Editing a nanobody against a SnoaL-like protein

The target, a SnoaL-like protein from Nonomuraea (possibly one domain of it): MTTRDLFDRQLAAIAGQDLEALLAQYHDDATVVRFDRVARGPAEIRELFTAYLSAKPQVDEIVSLQVTDDVIFYNAVMTIGGNRVTTYGTLVVRDGRVWRQTAAALPVT

The starting nanobody: QVQLVEYGGGSVQAGGYLRLSCVASGSTSNIYQMGWYRQAPGKERELVASIISDGSTKYADSVKGRFTISRDNAKNTVYLQMNSLKPEDTAVYYCAAVKYYNLFDFYWGQGTQVTVSS

Backbone model:
């Protein structure tokens, strides 16, 4: 599985509202960082993505995508909880799973 | 980190009015948007009205001209004035908030019941 394949699996899991498929992509030691929230380890990451999927996120457009051997950096326009948002995120991959992730979501202007 | 508490729900006859309030507490800096959503039995939660940091408002078509959202910044409170109520407005009304840079995560109140009898 390539680093690009992992990104495509993230998109598919979101589109399918598939919590377990999404969680399977995360390292046991993963940390997800957002401006107002930090999730460390499987239990907190499950809680974070359970809440995220309840807002019915939809990826409307991948505006920019840069992929290295172990880093994904993206910009996407999404609809989350009825709001159109621009998102930026970084995923750092270790052992074929997300080890570190940052993300921000701002209003589309 | 943000707690939202709704007040003002209740039962009213069709054509009546109610005023809901929602008080935000906790880490309330950088709130970008506050608003009201509602959920009727067997239906999905839907936006009713929202107000963003610059004062701009947004309304569902079904409530335009009847409902008004407003905010008291000094009290971290948002209001929903509900006029000309109809039985189809019957729902649990939820207060919601999102912060700048993290529009992934909605904060929700516990909800307040509004019941409109014909």

Residues are numbered sequentially along each chain, not by an antibody scheme. At the outset, the binder's CDR3 loop forms backbone hydrogen bonds with Ala105 in a target strand. Around it, the target offers nonpolar surface at Ile80, Val85, Leu106 and Pro107, and a charged patch of Arg34, Asp36 and Arg37. Every structure and outcome here is a model's prediction, untested by experiment. Each variant is made from, and compared with, the best design so far, called the parent sequence.

1. Problem: In the binder, Tyr32 of CDR1 rests on target Pro107, and Phe106 of CDR3 on target Gly81. What do p.Tyr32Arg and p.Phe106Trp do together? Solution: The variant is less likely to bind, by the model, and the parent sequence stays. It cannot be placed reliably on the target. The new charge or the larger ring might be responsible, but the pair does not separate them.

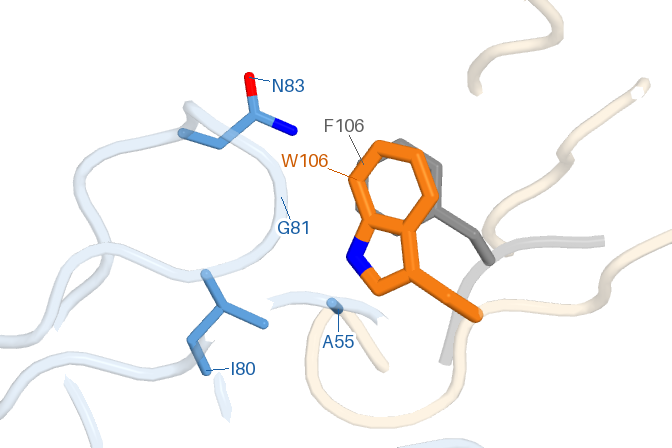
The p.Phe106Trp edit near Ala55, Ile80, Gly81 and Asn83, with the old side chain gray, the new one orange and target residues blue. Each close-up shows one of several predicted models, with close polar atoms joined by dashes; the description keeps to bonds found in a majority of the models.

2. Problem: What follows from p.Tyr32Asn alone, which replaces the ring against target Pro107 with a small amide? Solution: The model makes binding much less likely, and the edit is dropped. No dependable complex emerges. Aromatic rings often stack well on proline, and asparagine probably cannot replace the broad face of tyrosine.

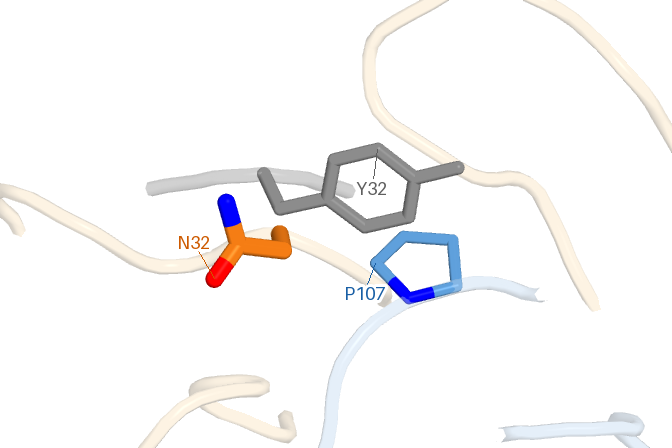
The p.Tyr32Asn edit beside target Pro107.

3. Problem: Binder Tyr107, in CDR3, hydrogen bonds to target Asp36. How does p.Tyr107Phe, which removes the hydroxyl, compare? Solution: The variant is about as likely to bind, by the model, so the parent sequence is retained. Phenylalanine only grazes target Asp36, suggesting that the hydrogen bond contributes little.

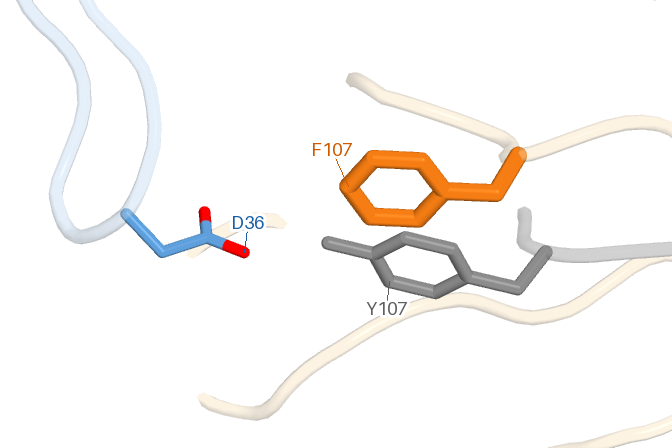
The p.Tyr107Phe edit beside target Asp36.

4. Problem: Binder Leu103, in CDR3, lies against target Val85, Ala105, Leu106 and Pro107, with a backbone hydrogen bond to Ala105. What is the effect of p.Leu103Trp? Solution: The predicted chance of binding is essentially unchanged, and the edit is not kept. Tryptophan preserves these contacts and reaches target Asn83, while binder Tyr100 meets target Leu106. However, binder Gln33, Asn102 and Phe106 lose their contacts with target Asn83, Arg34 and Gly81, respectively. Gains and losses may cancel.

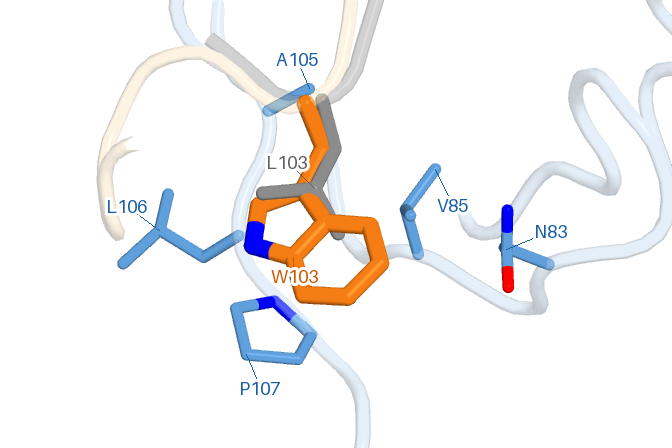
The p.Leu103Trp edit among target Asn83, Val85, Ala105, Leu106 and Pro107.

5. Problem: Binder Asp105, in CDR3, forms salt bridges with target Arg34 and Arg37, while binder Tyr32 covers target Pro107. How do p.Tyr32Leu and p.Asp105Trp fare? Solution: This variant is far less likely to bind, by the model, and is set aside. Its position on the target is uncertain. It gives up both an aromatic contact and an acid facing the arginines, and either loss could matter.

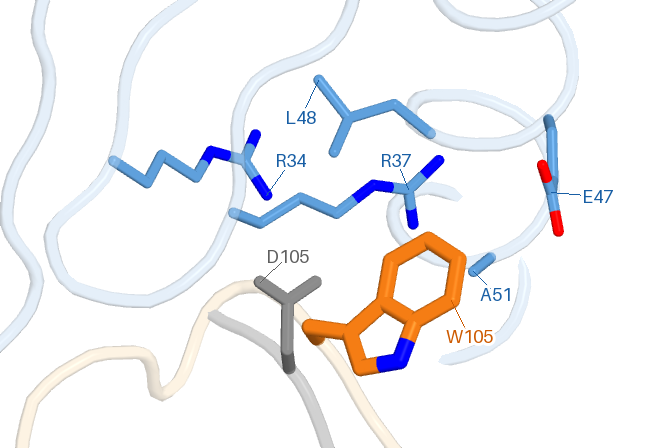
The p.Asp105Trp edit near target Arg34, Arg37, Glu47, Leu48 and Ala51.

6. Problem: What happens when p.Tyr107Arg replaces the tyrosine that hydrogen bonds to target Asp36 with a long, basic side chain? Solution: By the model, the variant is more likely to bind, and it becomes the parent sequence. The arginine lies along target Arg37 despite their like charges. Binder Tyr37, Glu44 and Phe106 gain packing with target Gly81, Lys56 and Ala55, respectively, while binder Asp105 loses its salt bridge to target Arg34. Arginines can stack when nearby acids offset their charge, but the benefit may instead come from the wider settling of the interface.

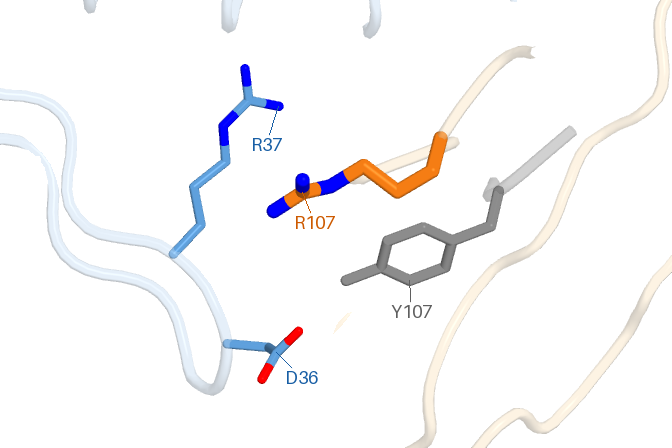
The p.Tyr107Arg edit beside target Asp36 and Arg37.

7. Problem: Binder Tyr100, in CDR3, has no consistent contact with the target. What does p.Tyr100Leu do? Solution: Binding becomes less likely in the model, so tyrosine stays. Leucine makes no lasting contact either, yet binder Arg107 loses its packing against target Arg37, and binder Trp108 loses a hydrogen bond to the backbone of target Ala51. The effect seems indirect, perhaps through the shape of the loop.

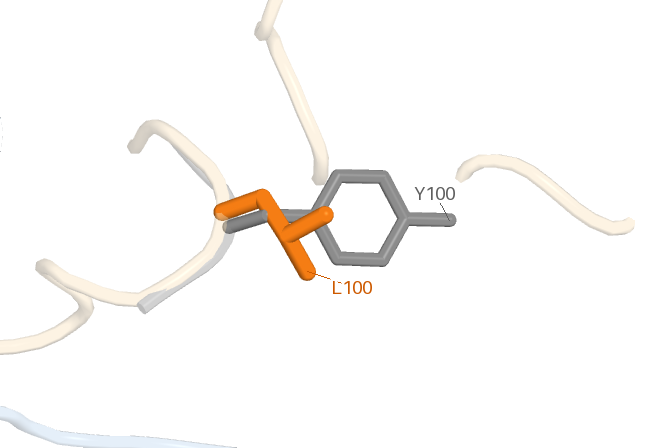
The p.Tyr100Leu edit, with no target residue near enough to be drawn.

8. Problem: Binder Leu103 sits against target Val85 and the stretch from Ala105 to Pro107. How does its isomer perform, in p.Leu103Ile? Solution: The variant is much less likely to bind, by the model, and leucine is retained. No trustworthy binding arrangement is found. Since tryptophan is tolerated, size is an unlikely cause. Isoleucine branches next to the backbone, which may crowd the hydrogen bond to target Ala105.

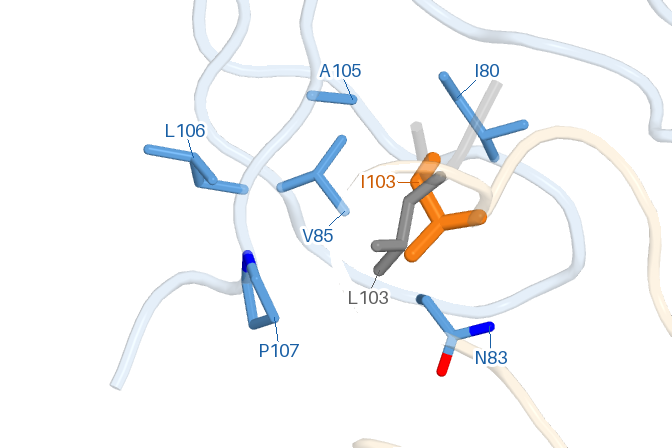
The p.Leu103Ile edit near target Ile80, Asn83, Val85, Ala105, Leu106 and Pro107.

9. Problem: Binder Phe104, in CDR3, occupies a pocket lined by target Arg34, Tyr52, Ile80, Thr87, Ala103, Ala104 and Ala105. What comes of adding a hydroxyl with p.Phe104Tyr? Solution: The model rates this variant less likely to bind, and it is discarded. Tyrosine keeps the pocket contacts and adds a hydrogen bond to target Tyr74, so the contacts do not explain the decline. Burying a hydroxyl that deep may cost more than the bond returns.

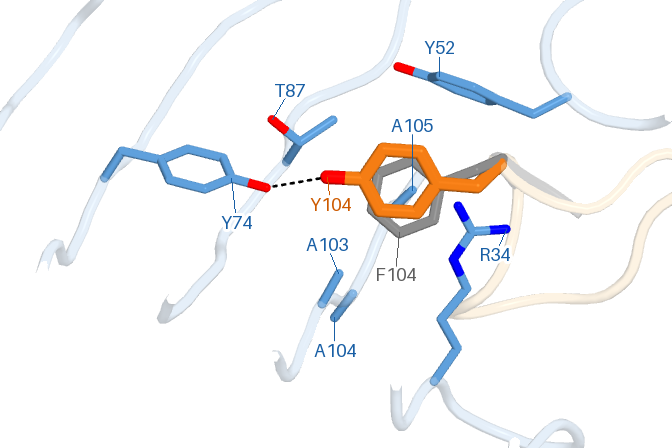
The p.Phe104Tyr edit among target Arg34, Tyr52, Tyr74, Thr87, Ala103, Ala104 and Ala105.

10. Problem: Binder Phe106 now rests on target Ala55, Ile80 and Gly81. What is the result of p.Phe106Leu? Solution: Binding is far less likely, by the model, and the parent sequence stands. The variant has no well-defined placement. A flat ring probably covers this surface of alanine and glycine better than a smaller, branched side chain can.

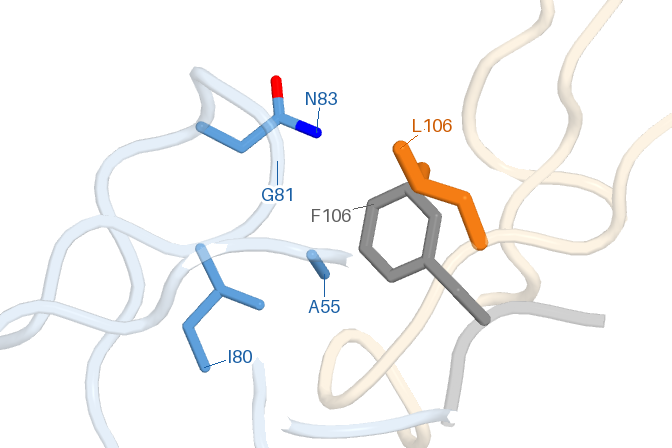
The p.Phe106Leu edit near target Ala55, Ile80, Gly81 and Asn83.

11. Problem: Binder Asn102, in CDR3, touches target Arg34 and bonds backbone to backbone with target Ala105, while binder Phe104 fills the pocket. How do p.Asn102Ser and p.Phe104Asp change things? Solution: The variant is more likely to bind, by the model, and both edits enter the parent sequence. Serine keeps the backbone bond but leaves target Arg34. Aspartate gives up much of the pocket, touching target Arg34, Tyr52 and Ala105 and forming a salt bridge with Arg34. Binder Asp105 regains its bridge to that arginine, though it loses packing on target Arg37, and binder Arg107 pairs with target Asp36. Charge matching may outweigh the lost packing, but neither edit can be credited alone.

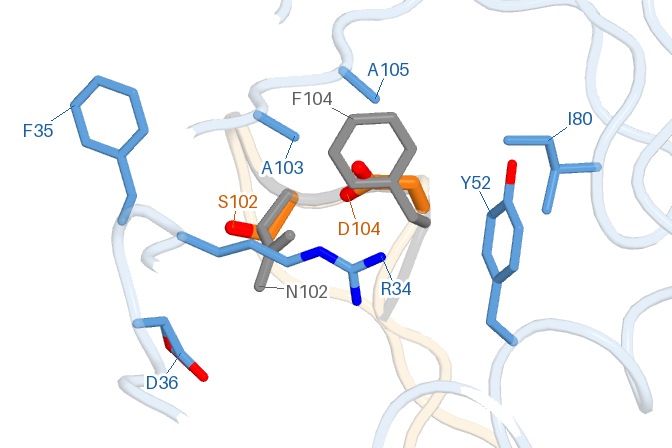
The p.Phe104Asp and p.Asn102Ser edits near target Arg34, Phe35, Asp36, Tyr52, Ile80, Ala103 and Ala105.

12. Problem: Binder Tyr32 contacts target Pro107, and binder Lys99, in CDR3, contacts target Asp36. What do the chemically conservative p.Tyr32Phe and p.Lys99Arg produce? Solution: The predicted likelihood of binding falls sharply, and neither edit is kept. The model cannot settle on a complex. The missing hydroxyl or the bulkier basic group could be at fault, although every variant that replaces binder Tyr32 has fared worse.

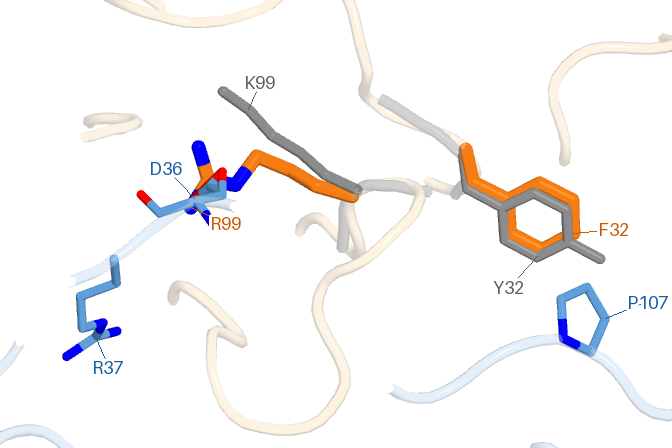
The p.Tyr32Phe and p.Lys99Arg edits, overlaid on the parent's pose, with target Asp36, Arg37 and Pro107.

13. Problem: Binder Tyr101, in CDR3, touches target Phe35 and Leu106 and makes a backbone bond to target Ala105. Binder Asp104 pairs with target Arg34. What follows from p.Tyr101Ile with p.Asp104Phe? Solution: The variant is much less likely to bind, by the model, and is not carried forward. Phenylalanine refills the pocket at the cost of the salt bridge. Isoleucine retains only target Phe35, and both it and binder Ser102 lose their backbone bonds to target Ala105. The loop plausibly slips off the strand, though the edits cannot be judged separately.

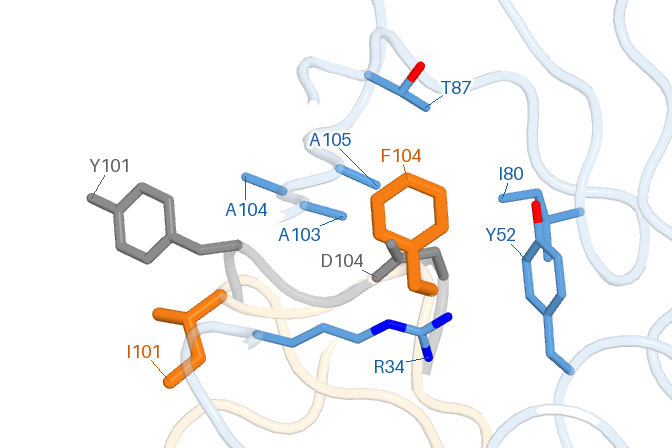
The p.Asp104Phe and p.Tyr101Ile edits, with target Arg34, Tyr52, Ile80, Thr87, Ala103, Ala104 and Ala105.

14. Problem: How does p.Tyr101Leu fare alone, replacing the ring that meets target Phe35 and Leu106? Solution: The model finds binding far less likely, so the parent sequence is unchanged. No reliable pose is available to explain why. With these neighbours in the binder, leucine may not support the loop as tyrosine does.

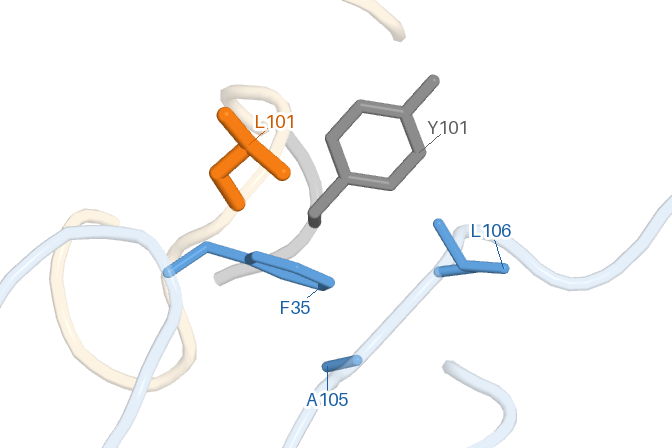
The p.Tyr101Leu edit near target Phe35, Ala105 and Leu106.

15. Problem: Binder Asp105 bridges to target Arg34 and Arg37, close to the like charge of target Asp36. Binder Arg107 pairs with that aspartate and lies along target Arg37. What do p.Asp105Tyr and p.Arg107Asp do? Solution: This variant is far less likely to bind, by the model, and both edits are dropped. Tyrosine touches target Arg34, Arg37, Leu48 and Ala51, and both new residues make polar bonds to Arg37. Binder Ser102 also reaches target Asp36. But binder Glu44 loses its bridge to target Lys56, binder Asp104 its packing on target Arg34, and binder Trp108 its bond to target Ala51. Local gains seem to be paid for across the interface.

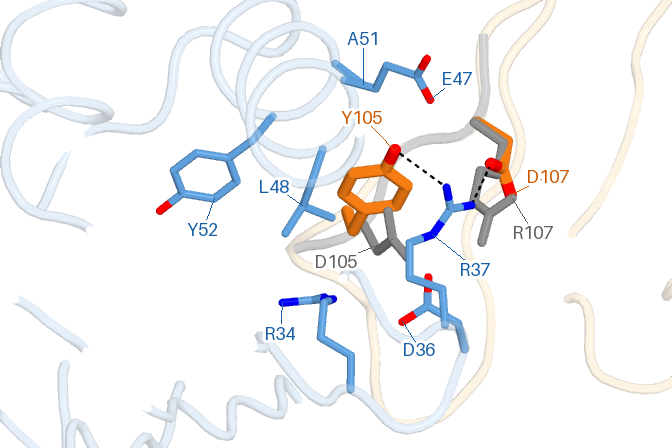
The p.Asp105Tyr and p.Arg107Asp edits near target Arg34, Asp36, Arg37, Glu47, Leu48, Ala51 and Tyr52.

16. Problem: Binder Gln33, in CDR1, hydrogen bonds to target Asn83, and binder Tyr101 meets target Phe35, Ala105 and Leu106. What results from p.Gln33Leu together with p.Tyr101Leu? Solution: The variant is more likely to bind, by the model, and becomes the parent sequence. Binder Leu33 only brushes target Asn83, binder Leu101 keeps the tyrosine's contacts, including the backbone bond, and binder Asp104 leaves target Tyr52. Because p.Tyr101Leu fares so poorly alone, p.Gln33Leu makes the difference in this background, though it is never tested by itself. The target contacts do not explain this, and the new leucine may instead help support CDR3 from within the binder.

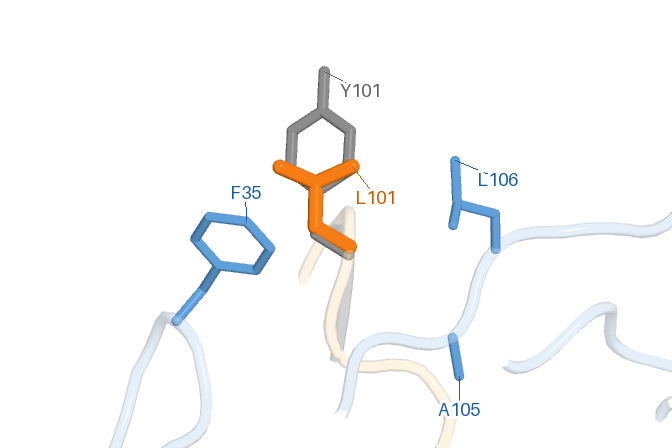
The p.Tyr101Leu edit beside target Phe35, Ala105 and Leu106.

The best design carries p.Gln33Leu, p.Tyr101Leu, p.Asn102Ser, p.Phe104Asp and p.Tyr107Arg. By the model, it is far more likely to bind than the start, and its interface is predicted with confidence.

Its sequence: QVQLVEYGGGSVQAGGYLRLSCVASGSTSNIYLMGWYRQAPGKERELVASIISDGSTKYADSVKGRFTISRDNAKNTVYLQMNSLKPEDTAVYYCAAVKYLSLDDFRWGQGTQVTVSS

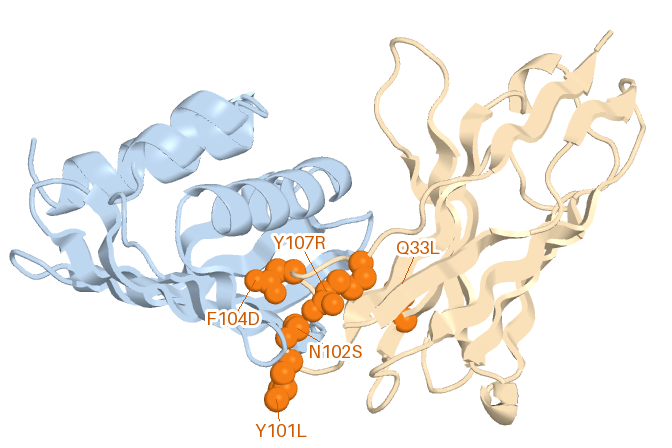
The whole final complex, with the target pale blue, the binder pale orange and side chains that differ from the start as orange spheres.

For this target, the predictions favor a CDR3 whose residues 101 to 103 hydrogen bond through their backbone to target Ala105. Binder position 103 suits leucine and tolerates tryptophan, while 101 takes tyrosine, or leucine when 33 is also leucine. Binder Tyr32 is favored against target Pro107, Phe106 against target Ala55, Ile80 and Gly81, and Tyr100 despite its lack of steady contact.

At the charged patch, the predictions favor binder aspartates at 104 and 105 facing target Arg34 and Arg37, with serine at 102, and Lys99 and Arg107 beside target Asp36. Filling the pocket with a ring appears optional. At the rim, binder Tyr37, Glu44, Lys58 and Trp108 bond to target Gly81, Lys56, Gly82 and Ala51, respectively, though none is varied here. The predictions argue against replacing binder Tyr32, against isoleucine at 103, tyrosine at 104 and leucine at 106, and against the combinations that trade binder Asp105 for an aromatic residue.